# Shaping a nanobody against a Fido domain

The target is a Fido domain-containing protein from the Terrabacteria group, and the binder is a nanobody.

Target sequence: MIVYLDEDDLVAAATAFLGHPPAVRDFGLLSSALARPAASMYGVEAYPALDEKAAALLLSVTKNHALIDGNKRLGWVAVRLFYALNGVRLVMPQDTAYALVVGVAAGEIDDVETVARRLAEHVVRRES

Starting nanobody: QVQLQESGGGLVQAGGSLRLSCAASGFTFSSTLFGWYRQAPGKEREFVAAIFSTGKKNYADSVKGRFTISRDNAKNTVYLQMNSLKPEDTAVYYCAAEDISSPDYQEYWGQGTQVTVSS

Folding the sequences together gives this model.
């Protein structure tokens, strides 16, 4: 069973890195970003793989601009927390993580498949 | 210099309780996410629980309702109260920390404390 983040998780994370409660431009955009990983149509998930869910989360949180400030950092923290809650470690070098997040924010990387592949390269999984 | 030191592990019978402690030094507690992870022999570390400075808590499904994470900022200590322990809870338990305010996203880990649950 996949553990999904909720609004309180994102608010708590943003509060931590801002040093104060976040200024939220639009709570609907925040709710929309949180719903993307679990999106489905007629019982078929849009993002069935864990890395695809993480990618959808990164793209949506980073690009929906729900906060006045800190959307890029929130997107990255959210992805790390999402993996952690699901028993997986994301071990990505700082420069690689920065380039990914900036590329997403600038619209240079805008599809779930590409983001998911880059995340998957740095995920430490359970061995079978 | 940052440091995490776990304590409180040991041998307990199934159905029993243990309370783990993590002494944390060198962290800015108001912006640091603390967590507990565990690793059984031959397995990857897995998430157990996390607590934000706001008090927001998250738990793995396997421990929800049995384990409680808490923090005492005055004592620079994080706790994991483990109730209704099962043999599958046997693992080395690690305290982990991340200062979310830092752009480097560095994770810090303690050395771990062994928890063994016998049937």

All structures and effects here come from computation, not from experiment. Residues are numbered sequentially along each chain, without an antibody scheme.

The starting nanobody rests its CDR2 and CDR3 loops on a largely helical surface. In CDR2, Phe52 lies against target Ala12, Ala13 and Leu81, while Lys56 forms salt bridges with target Asp6 and Asp9. In CDR3, Ile100 covers target Ala13, Ala16, Phe17 and Val77, and Glu98 and Glu107 pair with target Arg80. Framework Phe47 leans on target Ala84 and Leu85.

Each step makes one or more swaps in the parent sequence, meaning the best nanobody so far, and is compared with it.

## Lys56→His/Ser101→Leu

Would Lys56→His/Ser101→Leu disrupt binding to the target?

No, predicted binding looks undisturbed, and the parent sequence stays. His56 trades the salt bridges with target Asp6 and Asp9 for a hydrogen bond to Asp9. As the pose shifts, Leu101 loses a backbone hydrogen bond to target Arg73 but extends its packing from target Phe17 to Ala16 and Val77. Gains and losses may cancel.

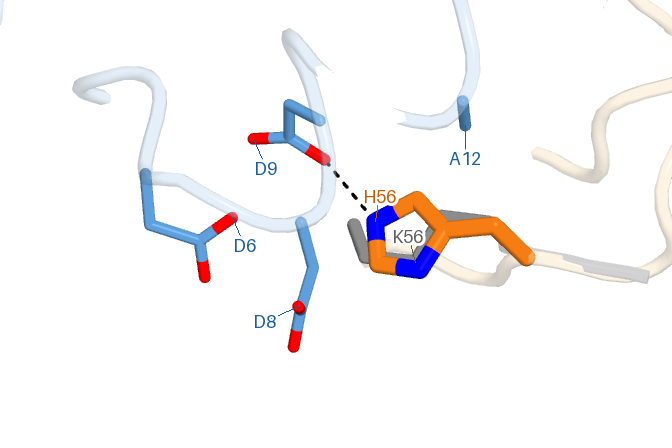
Lys56→His, with the old side chain gray, the new one orange, and target Asp6, Asp8, Asp9 and Ala12 blue. These views use one predicted model apiece and draw its polar contacts as dashes; the text follows the consensus of the predictions, so the two can differ.

## Ser30→Val/Thr54→Phe/Asn58→His/Glu98→Asp

Does Ser30→Val/Thr54→Phe/Asn58→His/Glu98→Asp sacrifice binding strength?

Yes, predicted strength falls sharply. In the parent sequence, Ser30 grazes target Ala16, Thr54 meets target Ala12 and Thr15, Asn58 hydrogen-bonds to target Asp9, and Glu98 pairs with target Arg80. The variant cannot be placed reliably, and no single swap can be blamed.

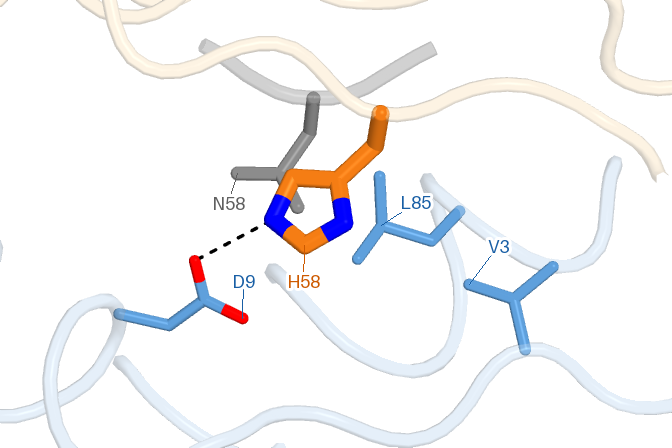
Asn58→His beside target Val3, Asp9 and Leu85.

## Ser101→Val

Would Ser101→Val be a gain or a loss for binding?

A predicted gain, and Val101 joins the parent sequence. It keeps serine's contact with target Phe17 and the backbone hydrogen bond to target Arg73, while adding target Ala16 and Val77. A compact nonpolar side chain probably suits this hydrophobic patch. The pose also shifts: binder Tyr37 gains a hydrogen bond to the backbone of target Ala84, and binder Glu98 lets go of target Arg80.

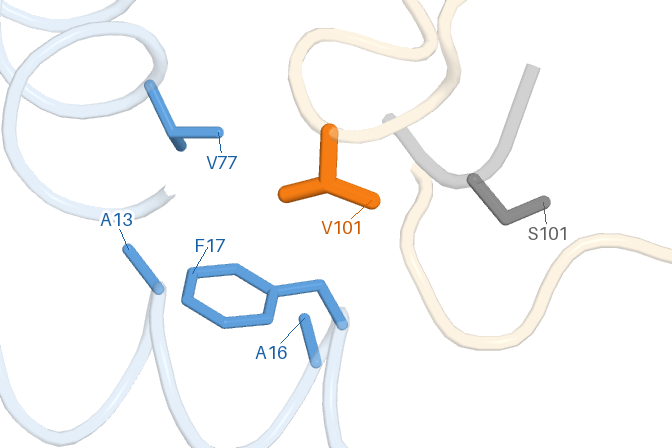
Ser101→Val near target Ala16, Phe17 and Val77, with the old binder laid onto the new pose.

## Ala50→Tyr/Tyr105→Trp

Does the Ala50→Tyr/Tyr105→Trp variant represent an improvement in binding?

No, a large predicted regression. Before the swaps, Ala50 only brushes target Leu85, and Tyr105 lies against target Arg80 and Arg89. Both replacements add bulk and might crowd the interface, but there is no dependable pose to confirm it.

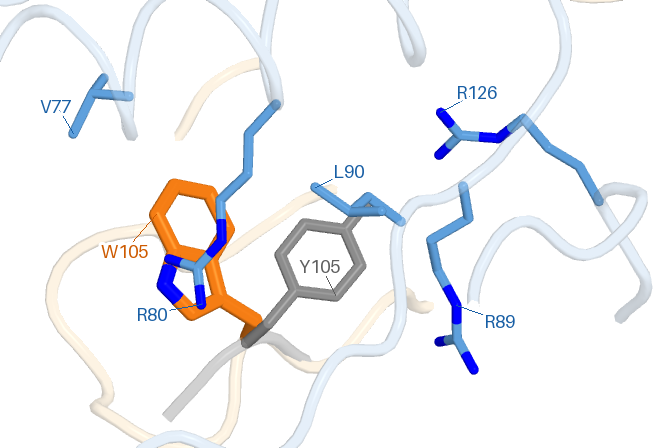
Tyr105→Trp near target Arg80, Arg89 and Leu90, with the variant laid onto the earlier pose.

## Phe52→His/Asp99→Glu

Would Phe52→His/Asp99→Glu disrupt binding?

Yes, modelled binding is severely disrupted. His52 keeps target Leu81 but loses Ala12 and Ala13, while binder residue 99 remains at the fringe of target Arg80. Binder Tyr37 also loses its hydrogen bond to target Ala84. A polar ring may suit these nonpolar neighbors poorly, though its effect is not isolated.

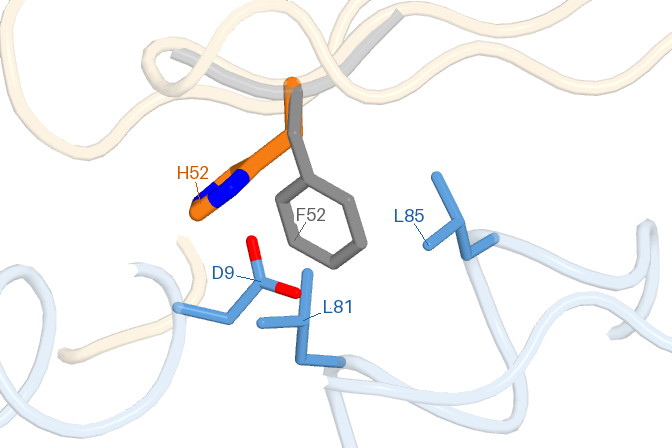
Phe52→His near target Asp9, Leu81 and Leu85, with the old binder laid onto the new pose.

## Glu98→Trp

Does Glu98→Trp sacrifice binding strength?

Yes, computed strength drops. In the parent sequence, Glu98 now forms a salt bridge with target Arg126. Tryptophan rests on target Ala84 instead, and binder Tyr37 also loses touch with Arg126. The new packing apparently does not repay the lost charge pair.

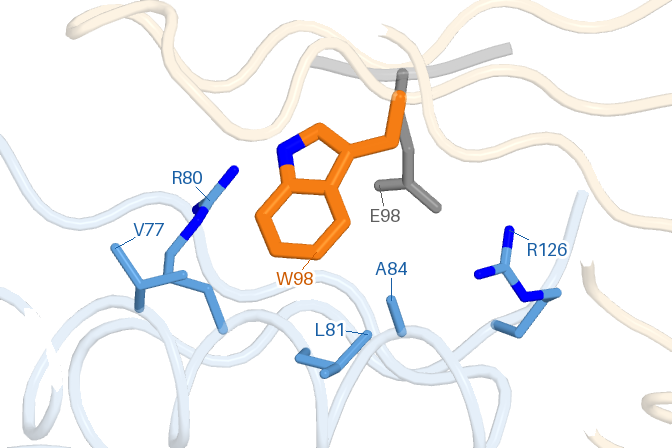
Glu98→Trp among target Arg80, Ala84 and Arg126.

## Asn58→Lys/Tyr105→Val

Would Asn58→Lys/Tyr105→Val be a gain or a loss for binding?

A predicted loss. Lys58 replaces a hydrogen bond to target Asp9 with a salt bridge and bonds to the backbone of target Tyr4. However, binder Lys56 loses its bridge to target Asp6, and Val105 scarcely reaches target Arg80 and Arg89. The neighboring lysines may compete, or the reduced packing may be the cost.

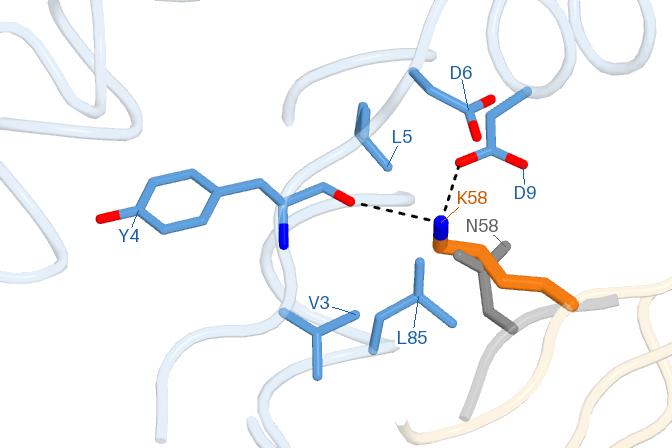
Asn58→Lys beside target Tyr4, Asp6, Asp9 and Leu85.

## Leu33→Pro/Asp99→Glu

Does the Leu33→Pro/Asp99→Glu variant improve binding?

No, it is predicted to be far worse. Leu33 lightly touches target Leu81 and Ala84, as Asp99 does target Arg80, but neither replacement holds a steady contact, and the pose moves. Proline restricts the backbone and removes a hydrogen-bond donor, so it may distort CDR1. Glu99 has now appeared in two poor variants and could also contribute.

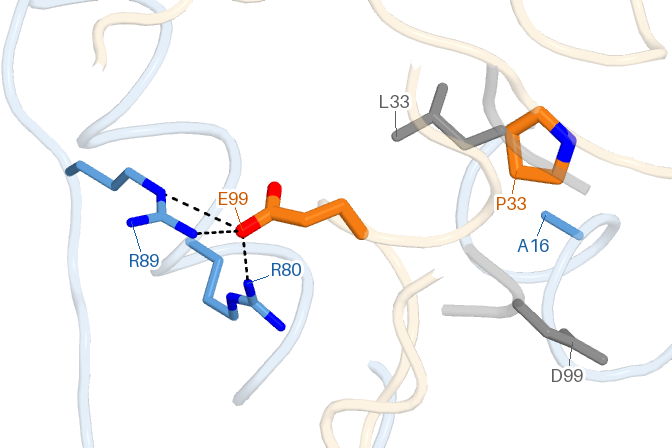
Leu33→Pro/Asp99→Glu with target Ala16, Arg80 and Arg89, the old binder laid onto the new pose.

## Tyr105→Phe/Glu107→Thr

Would Tyr105→Phe/Glu107→Thr disrupt binding?

Yes, predicted binding suffers badly. Phe105 still lies against target Arg80 and Arg89 and adds a backbone hydrogen bond to the latter. Thr107 gives up the salt bridges with target Arg89 and Arg126, and binder Val101 loses its bond to target Arg73. Removing the acid seems the likelier cause, but the swaps are not tested separately.

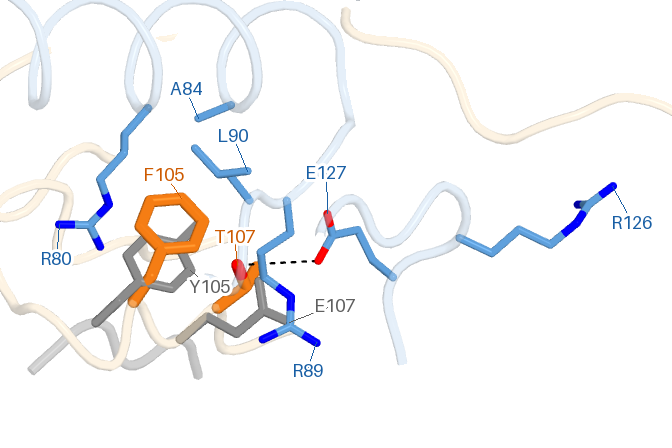
Tyr105→Phe/Glu107→Thr near target Arg80, Arg89 and Arg126.

## Leu33→Ile

Does Leu33→Ile sacrifice binding strength?

Yes, binding is expected to weaken. Leucine skims target Leu81 and Ala84, whereas isoleucine skims only Leu81. So small a change in contacts does not explain the result.

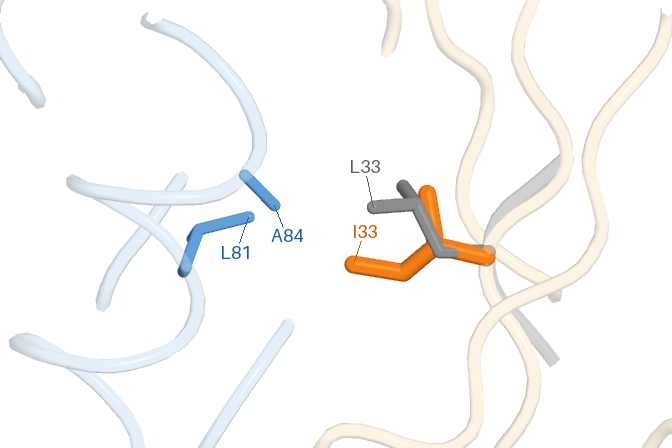
Leu33→Ile beside target Leu81 and Ala84.

## Val101→Tyr

Would Val101→Tyr be a gain or a loss for binding?

A computed loss. Tyr101 retains target Ala16 and Val77 but loses target Phe17 and the backbone hydrogen bond to target Arg73. With valine beating serine, and leucine tolerated in a paired swap, the patch seems to prefer an aliphatic side chain to a large ring.

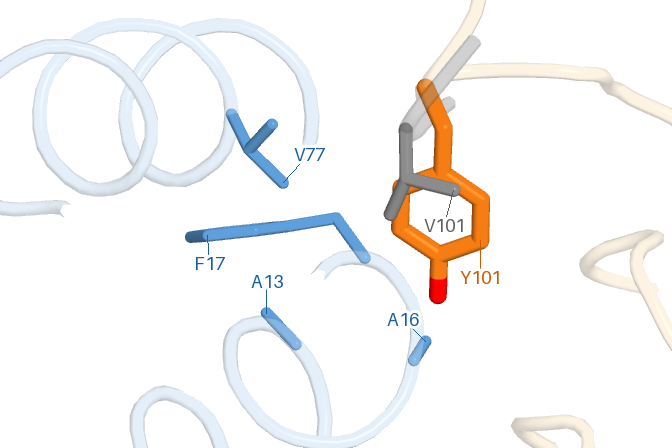
Val101→Tyr among target Ala13, Ala16, Phe17 and Val77.

## Ser102→Trp

Does the Ser102→Trp variant represent an improvement in binding?

No, a steep predicted regression. Ser102 hydrogen-bonds to target Arg80 through its backbone, and the variant has no trustworthy pose. Tryptophan could in principle make the same bond, so its bulk may be what the loop cannot accommodate.

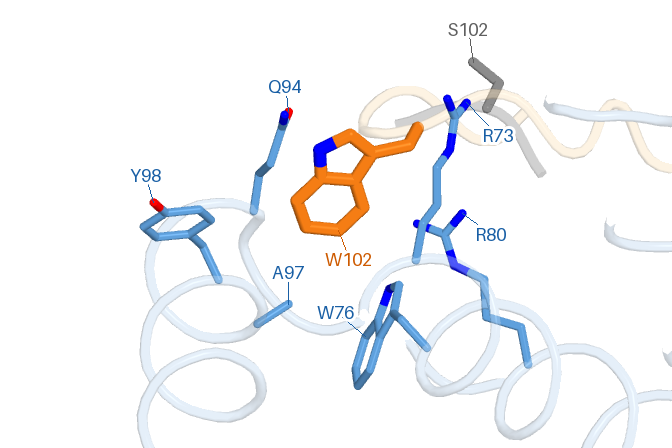
Ser102→Trp near target Trp76, Arg80 and Gln94, with the variant laid onto the earlier pose.

## Asn58→Trp

Would Asn58→Trp disrupt binding?

No, it enhances predicted binding and enters the parent sequence. Trp58 gives up the hydrogen bond to target Asp9 but spreads from target Leu85 onto Asn86 and Gly87. The pose shifts, and binder Thr54 takes over bonding to Asp9. The broad ring and this handover plausibly outweigh the contacts lost by binder Tyr37 and Phe47.

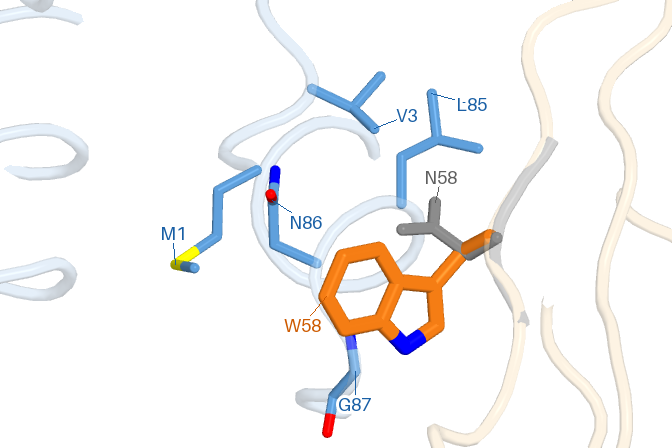
Asn58→Trp near target Leu85, Asn86 and Gly87, with the old binder laid onto the new pose.

## Leu33→Val/Ile100→Val/Pro103→Ala/Tyr105→Gly

Does Leu33→Val/Ile100→Val/Pro103→Ala/Tyr105→Gly sacrifice binding strength?

No, modelled strength improves, and all four swaps are carried forward. Val33 settles against target Ala84. Val100 keeps its backbone bond to target Arg80 and adds packing there and on Leu81. Ala103 loses a backbone bond to target Gln94. Gly105 sheds tyrosine's contacts with target Arg80, Leu90, Val91 and Met92, yet retains the backbone bond to target Arg89. Smaller residues may let the loops seat better, though none earns the credit alone.

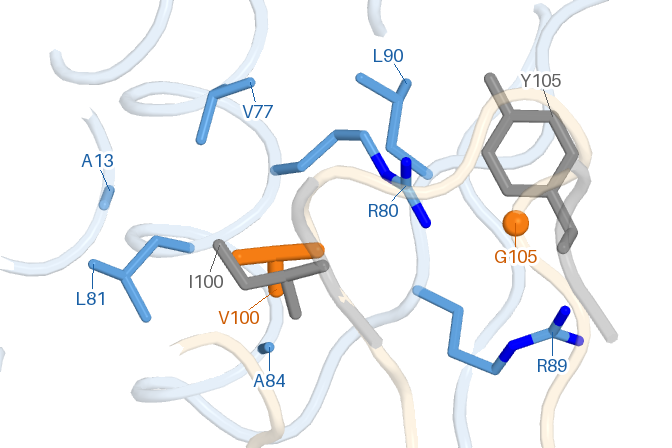
Tyr105→Gly/Ile100→Val near target Arg80, Leu81, Arg89 and Leu90.

## Phe52→Ile/Trp58→Asn

Would Phe52→Ile/Trp58→Asn be a gain or a loss for binding?

A predicted gain, giving a new parent sequence. Ile52 meets target Asp9, Leu81 and Leu85, just as phenylalanine does. The restored Asn58 hydrogen-bonds to target Asn86 and the backbone of target Leu85, and binder Ala50 closes on Leu85. Asparagine originally bonded to target Asp9, so its value may depend on the pose and on its neighbors, including Ile52.

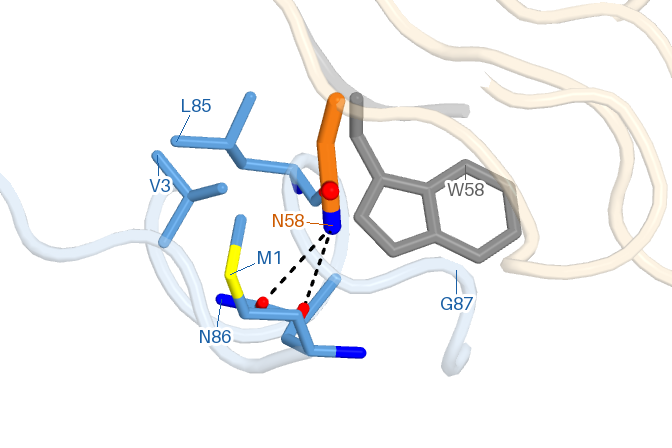
Trp58→Asn beside target Val3, Leu85, Asn86 and Gly87.

## Ala50→Thr/Lys56→Leu/Asn58→Leu/Glu98→Gln

Does the Ala50→Thr/Lys56→Leu/Asn58→Leu/Glu98→Gln variant improve binding?

No, a major predicted regression. Leu56 cannot form the salt bridges to target Asp6 and Asp9, Leu58 loses the hydrogen bonds to target Leu85 and Asn86, and Gln98 lacks the charge that again pairs Glu98 with target Arg80. Thr50 hardly meets target Leu85. The combined loss of polar pairing probably explains the drop.

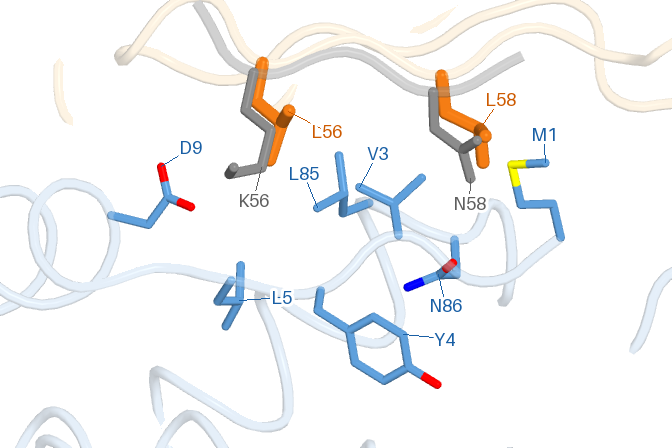
Lys56→Leu/Asn58→Leu near target Val3, Asp9, Leu85 and Asn86.

## Val100→Leu/Asp104→Asn

Would Val100→Leu/Asp104→Asn disrupt binding?

Yes, computed binding weakens. Leu100 stays against target Arg80 and Leu81 but loses target Val77 and the backbone bond to Arg80. Binder residue 104 only grazes target Gln94 either way. The contacts suggest a poorer fit for leucine, though removing the charge of Asp104 could also matter.

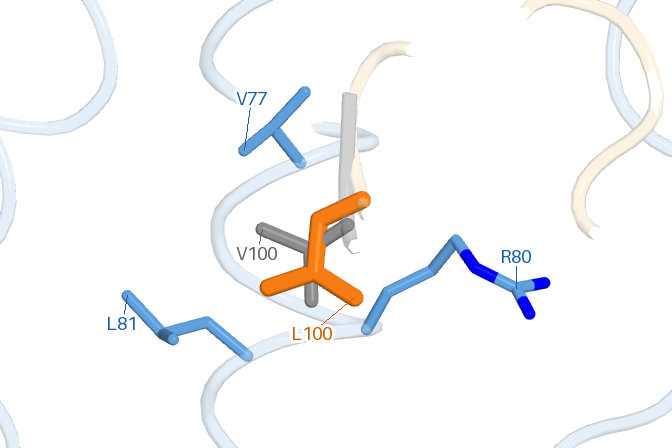
Val100→Leu among target Val77, Arg80 and Leu81.

## The final design and what the target wants

The best design comes from the Phe52→Ile/Trp58→Asn step. It has a confidently modelled interface and is predicted to bind far better than the start, from which it differs by Leu33→Val/Phe52→Ile/Ile100→Val/Ser101→Val/Pro103→Ala/Tyr105→Gly.

Final nanobody: QVQLQESGGGLVQAGGSLRLSCAASGFTFSSTVFGWYRQAPGKEREFVAAIISTGKKNYADSVKGRFTISRDNAKNTVYLQMNSLKPEDTAVYYCAAEDVVSADGQEYWGQGTQVTVSS

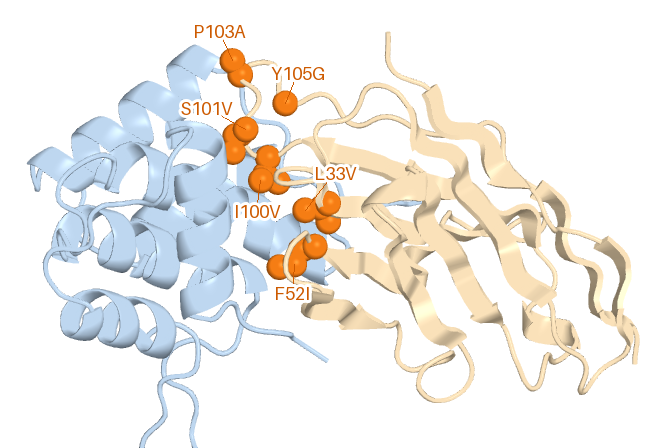
The final complex, with the target pale blue, the binder pale orange, and side chains that differ from the start as orange spheres.

The predictions favor compact nonpolar side chains against the target's helices: binder Val101 on Phe17 and Val77, binder Val100 on Val77 and Leu81, binder Ile52 and Ala50 on Leu85, and binder Val33 on Ala84.

Around that core, they favor complementary charges and hydrogen bonds. Binder Lys56 meets target Asp6 and Asp9, while binder Glu98 and Glu107 meet target Arg80, Arg89 and Arg126. Binder Thr54 bonds to target Asp9, and binder Asn58 to target Leu85 and Asn86, although tryptophan also serves at 58 in an earlier background. The CDR3 backbone itself engages target Arg80, with small residues at binder positions 102, 103 and 105 favored in the final combination.

The predictions argue against bulky rings at binder positions 98, 101 and 102, and against isoleucine at 33. Less directly, from combined swaps, they disfavor proline at 33, extra bulk at 50, histidine at 52, and stripping away the charges that surround the hydrophobic core.